Target: AraC-type arabinose-binding/dimerisation domain-containing protein, from Pseudomonadota.

Target sequence: MDMTTTFIKTGECARIAVPGAGEAAEVLNEALCGAKNVRGKLHWLSAGDRLQAQAPAGGHELVYLMEGDGVISLNGKDYDVKRGAGVYLGPNEAASIRPVDGALKLFHLSVPEVRD

Starting nanobody (VHH), numbered sequentially along the chain: AVQLQASGGGFVQPGGSLRLSCAASGFTFSGVTMGWFRQAPGKEREFVSAINWFFGGTYYADSVKGRFTISRDNSKNTVYLQMNSLRAEDTATYYCARSLLFYPDGELPEEWVDVWGQGTQVTVSS

Modelled complex:
Amino acid sequence: MDMTTTFIKTGECARIAVPGAGEAAEVLNEALCGAKNVRGKLHWLSAGDRLQAQAPAGGHELVYLMEGDGVISLNGKDYDVKRGAGVYLGPNEAASIRPVDGALKLFHLSVPEVRD
Amino acid sequence: AVQLQASGGGFVQPGGSLRLSCAASGFTFSGVTMGWFRQAPGKEREFVSAINWFFGGTYYADSVKGRFTISRDNSKNTVYLQMNSLRAEDTATYYCARSLLFYPDGELPEEWVDVWGQGTQVTVSS
């Protein structure tokens, strides 16, 4: 690892279309900052899009609403959420996130299994 | 089974202190938002305080700010509410609550609570 602290210009990260889930850009990974155990993405969702997040066994995920209003579906229940809300998913937990009345911008962090 | 067990209530004179505890089991404690709500007789349940996992963020209702402190001990799966400078209007049943959702710097909306503990009674009287 060449450095332990770096600046990432998220506006310069490539935005890639993800069918059914809008667009995404990787903003935290090994290539950008040397991180091997985490992946960070920005997601832009429009009407009809949704983000499906699922933490694998031993893994952890966070989804954070940067802009817009949305619904988080979690354990069979829908939660109305606004900018600034977040959800943490522990191992084997899942949620889906969709926009309400507009676009939604999300930060999605994935941390794979950490063993003791 | 997901369970929350609140304790530490009692009778105290105005100006006194109590510490409430809420022991959690059946879930990954370090990754959730924990909070306290209270309900006085004849009133709606109201938010008191929350603590999330995200940078240890805490938030307090205006009526308790500066007097109450929420904290957590992840090694004991326990959240605490230290209540100082108690007043008669703090008399209520206090409920521990859990949510998988969070605001970094805001209240825990009651509609986000998915697990409630049993209440513990706090009575502040001369």

All structures and binding effects described here were predicted by computation, and none was measured in an experiment.

## Round 1: F102->Y

In the binder's CDR3, F102 lay against target L62, G86 and V87 and shared a backbone hydrogen bond with G86. Carrying F102->Y, the nanobody was predicted to bind more weakly than the starting design, which remained the current lead. The variant could not be placed reliably on the target. Tyrosine adds only a hydroxyl, so this nonpolar patch may have had no room or partner for one.

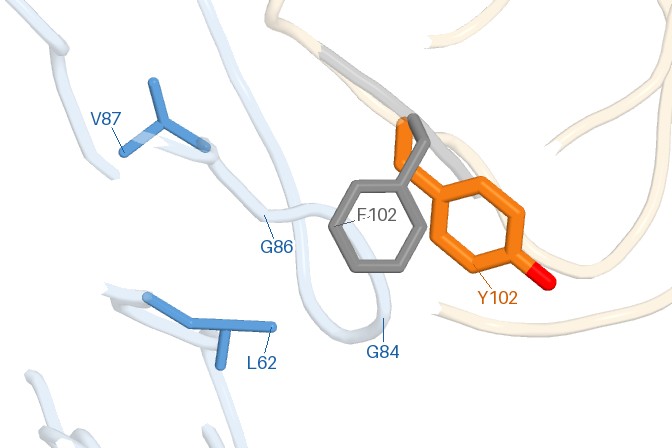
F102->Y, with the old side chain in gray, the new one in orange, and target L62, G84, G86 and V87 in blue. Here and below, any dashes link polar atoms that lie close in one sampled model; the discussion ignores those that don't recur across predictions.

## Round 2: L101->Y

The neighboring CDR3 residue, L101, nestled among target I72, Y79 and V87. In short, predicted binding with L101->Y was far worse, and the edit was dropped. No dependable bound structure emerged. A large ring with a polar tip probably fitted poorly into the hydrophobic space that leucine had filled.

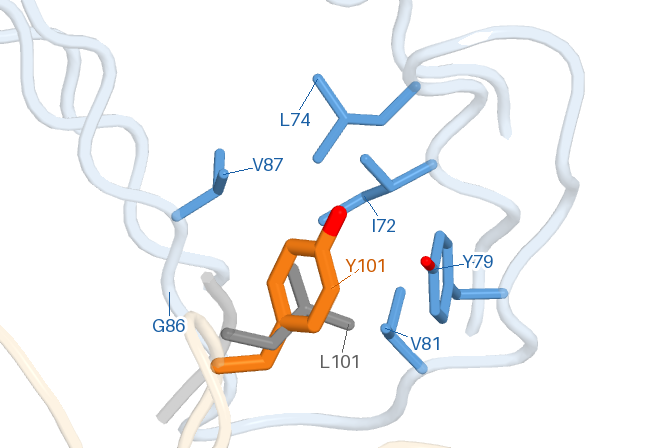
L101->Y among target I72, L74, Y79, V81 and V87.

## Round 3: L100->I

Binder L100, also in CDR3, rested on target L74. In the computational screen, L100->I was predicted to weaken binding, so leucine stayed. The variant's position on the target was uncertain. Isoleucine matches leucine in size but branches closer to the backbone, which may have strained the loop or spoiled the approach to L74.

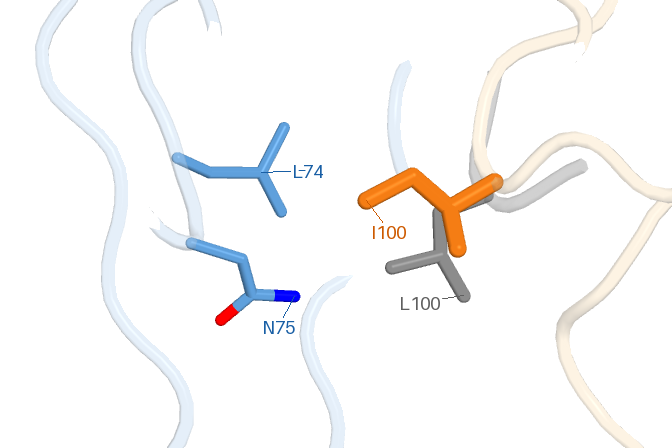
L100->I beside target L74 and N75.

## Round 4: L101->F

This edit put a plain aromatic ring where binder L101 met target I72, Y79 and V87. Following L101->F, the binder was expected to hold the target less tightly, and the current lead stood. The ring kept leucine's partners and also reached target L74 and V81, but binder F102 lost its contact with V87. The extra bulk seemed to gain contacts at the expense of its neighbor's fit.

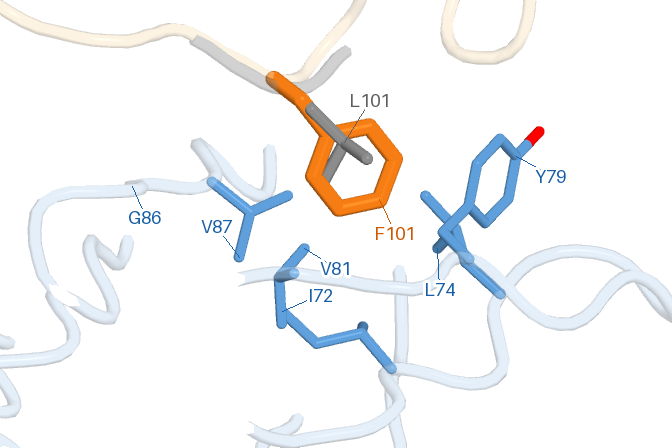
L101->F with target I72, L74, Y79, V81 and V87.

## Round 5: F102->N

A small amide replaced the ring of binder F102, which had covered target L62, G86 and V87. For F102->N, the computed binding verdict was strongly unfavorable, and the edit was discarded. The model gave no trustworthy arrangement of the complex. Asparagine could in principle still form the backbone hydrogen bond to G86, so the loss of nonpolar surface was the likelier cause.

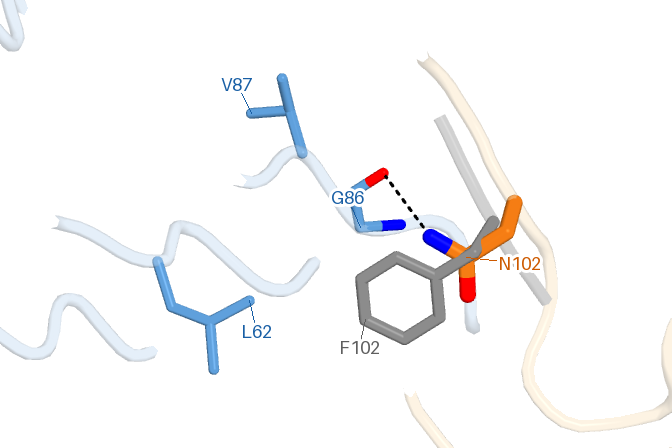
F102->N near target L62, G86 and V87.

## Round 6: D114->I

Late in CDR3, binder D114 only grazed target Y79. With D114->I, the nanobody was predicted to bind about as well as the current lead, and the edit was not kept. Isoleucine made equally little contact. Elsewhere, binder F54 replaced W53 against target Y88, and binder W112 lost its hydrogen bond to the backbone of target D80. Position 114 appeared too peripheral for its charge to matter much.

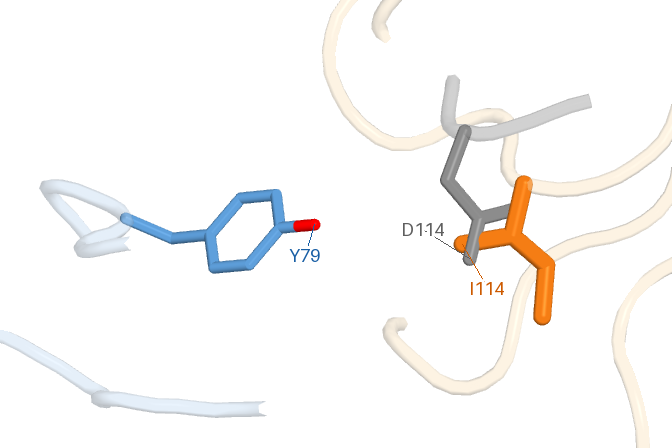
D114->I next to target Y79.

## Round 7: L101->T

Threonine shortened binder residue 101, whose leucine reached target I72, Y79 and V87. Put briefly, the binding forecast for L101->T was much worse, and leucine was retained. New contacts could not be assigned with confidence. A short, polar, beta-branched side chain probably left the hydrophobic site underfilled.

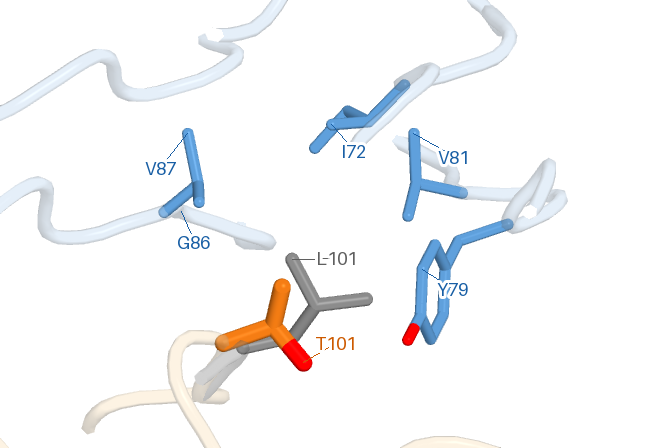
L101->T among target I72, Y79, V81 and V87.

## Round 8: D114->Y

An aromatic ring took the place of binder D114, at the fringe of target Y79. The screen predicted that D114->Y would leave binding essentially unchanged, so the current lead stayed. Tyrosine merely brushed target N75 and Y79. Binder F54 again took over target Y88 from W53, while binder W112 gained contact with Y79 and lost its bond to the D80 backbone. Even a large side chain seemed to find little to grip here.

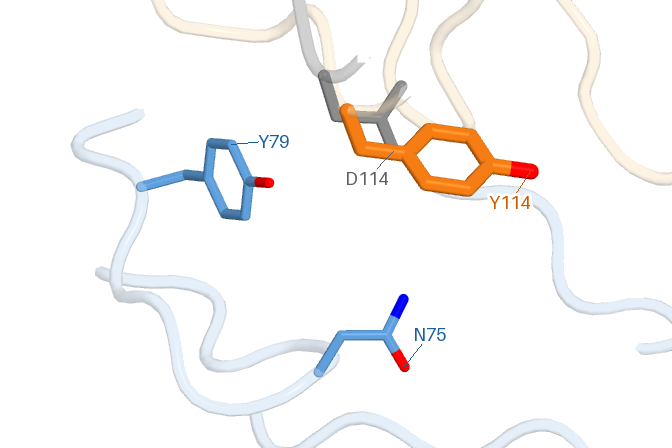
D114->Y beside target N75 and Y79.

## Round 9: G31->L

In CDR1, binder G31 made only glancing contact with target Y88. After G31->L, the binder was expected to hold on about as tightly as the current lead, and the edit was set aside. Leucine did settle against Y88, but the contact may have been too exposed to contribute much.

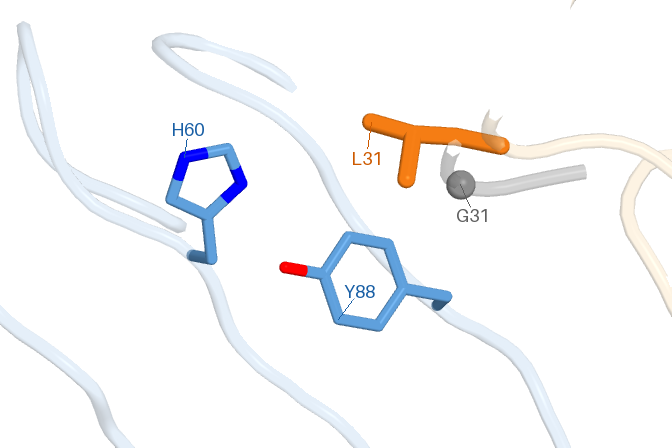
G31->L with target H60 and Y88.

## Round 10: F54->P

In CDR2, binder F54 leaned on target L62. The predicted binding verdict on F54->P was neutral, and phenylalanine stayed. Proline had no lasting contact with the target, which suggested that the ring's contact with L62 had been dispensable.

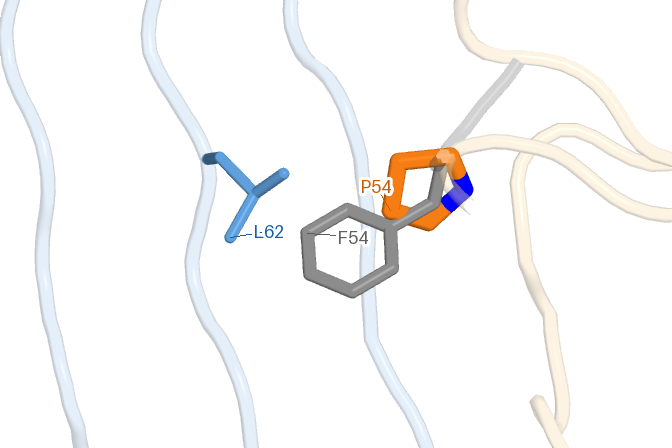
F54->P near target L62.

## Round 11: P104->F

Binder P104, in CDR3, sat against target Y64. Carrying P104->F, the nanobody was predicted to be a stronger binder, and it became the current lead. F104 kept the Y64 contact and added a backbone-to-backbone hydrogen bond with target G84. Replacing proline frees a backbone NH and relaxes the chain, while phenylalanine offers Y64 a broader surface. Either effect could have helped, and this edit did not separate them.

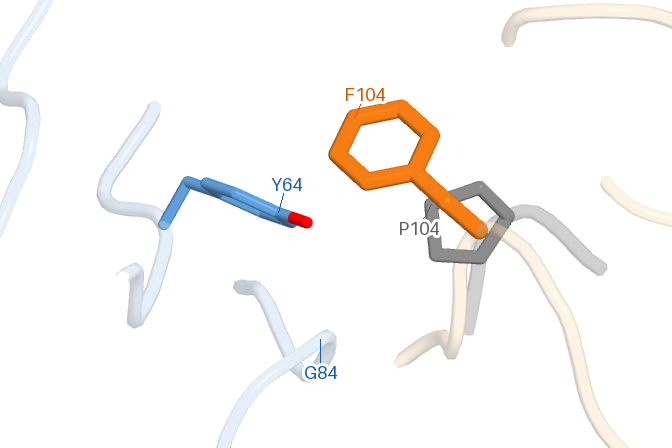
P104->F with target Y64 and G84.

## Round 12: G31->N

With F104 in place, asparagine replaced binder G31, which had scarcely reached target Y88. In a word, computed binding with G31->N was worse, so glycine remained. N31 lay against Y88 and hydrogen-bonded to it. Binder W53 and F104 gained contacts with target L62 and G84 respectively, but binder L101 lost target V87. Disturbing that hydrophobic contact, or stripping water from the amide, may have outweighed the gains.

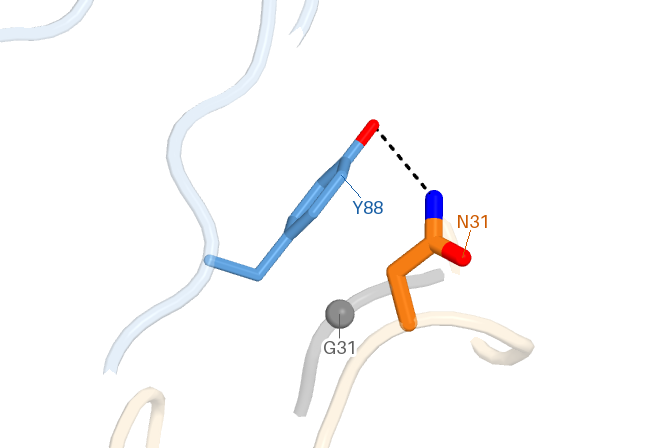
G31->N beside target Y88.

## Round 13: L101->F

The edit from round 4 returned, now alongside F104, again replacing the leucine that touched target I72, Y79 and V87. In the screen, L101->F was predicted to weaken binding greatly, and it was not adopted. This time no reliable binding mode was found. Crowding remained a plausible cause, though the contacts could not explain the larger penalty.

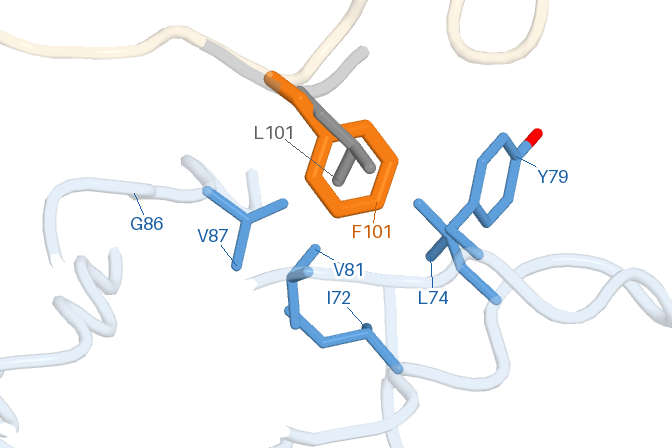
L101->F among target I72, L74, Y79, V81, G86 and V87.

## Round 14: L100->R

A long, positively charged side chain replaced binder L100, whose partner had been target L74. Following L100->R, the binder was expected to bind more tightly, and the edit joined P104->F in the current lead. R100 still lay along L74, and it also hydrogen-bonded to the backbone of target Y88 and formed a salt bridge with target E93. Its flexible, unbranched stem probably preserved a fit that isoleucine could not, while its tip reached polar partners unavailable to leucine.

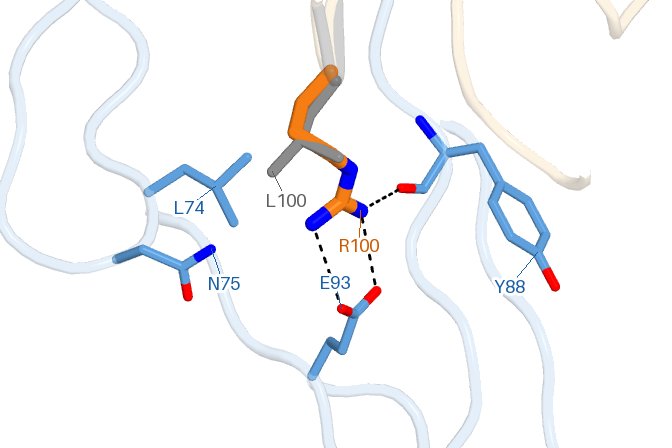
L100->R with target L74, N75, Y88 and E93.

## Round 15: F54->L

Leucine replaced the binder's F54 ring where it met target L62. For F54->L, the modelled binding verdict was neutral, and the current lead was kept. L54 maintained the L62 contact, and the result fitted the tolerance seen with proline. Binder F104 lost its backbone bond to target G84 at no evident cost, hinting that this bond was not the whole reason for the gain in round 11.

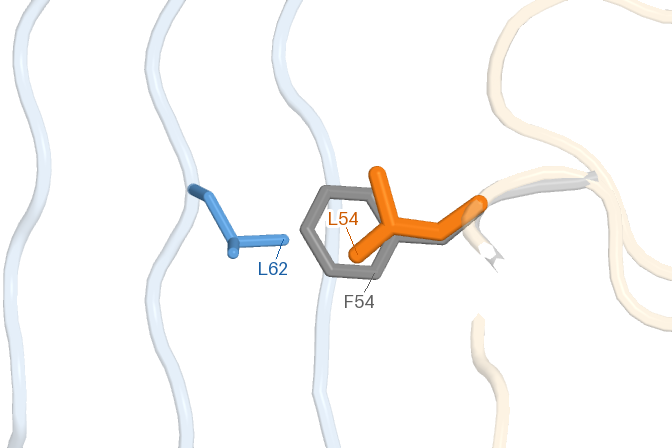
F54->L next to target L62.

## Final design

The best design overall carried L100->R/P104->F. It was predicted to bind far better than the starting nanobody, with moderate confidence in the modelled interface.

Final sequence: AVQLQASGGGFVQPGGSLRLSCAASGFTFSGVTMGWFRQAPGKEREFVSAINWFFGGTYYADSVKGRFTISRDNSKNTVYLQMNSLRAEDTATYYCARSRLFYFDGELPEEWVDVWGQGTQVTVSS

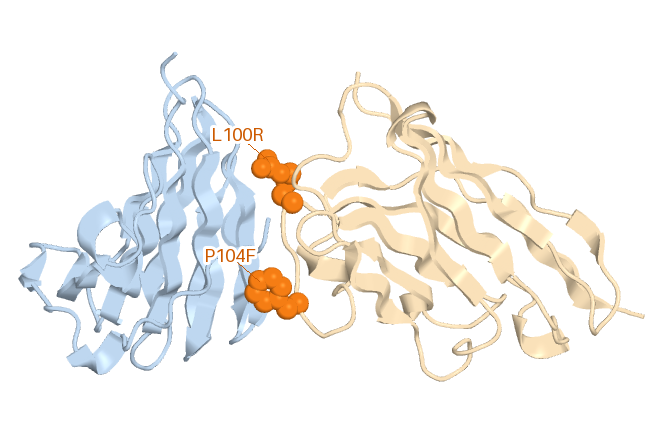
The final complex, with the target in pale blue, the binder in pale orange and the L100->R/P104->F side chains as orange spheres.

## What the predictions favored

The modelled interface rested mainly on CDR3 residues 100 to 104, laid against a largely hydrophobic set of target strands. At 100, the predictions favored arginine, which covered target L74 and reached E93 and the Y88 backbone. At 101, leucine suited target I72, Y79 and V87 better than any replacement tried. Phenylalanine was preferred both at 102, against target L62, G86 and V87, and at 104, against target Y64. Their backbones paired with target G86 and G84 respectively.

Around this core, binder Y103 touched target G84 and A85, binder W112 met V81, A85 and the D80 backbone, and binder W53 lay on Y88. None of these was edited, so their importance was untested. Binder positions 54 and 114 tolerated the changes tried without benefit.

The predictions argued against aromatic or small polar residues at 101, polar groups at 102, beta-branched isoleucine at 100 and asparagine at 31. Extra contacts did not pay when L101 or F102 lost its hold on target V87. The favored edits kept the existing hydrophobic contacts and added interactions at either end of that CDR3 stretch.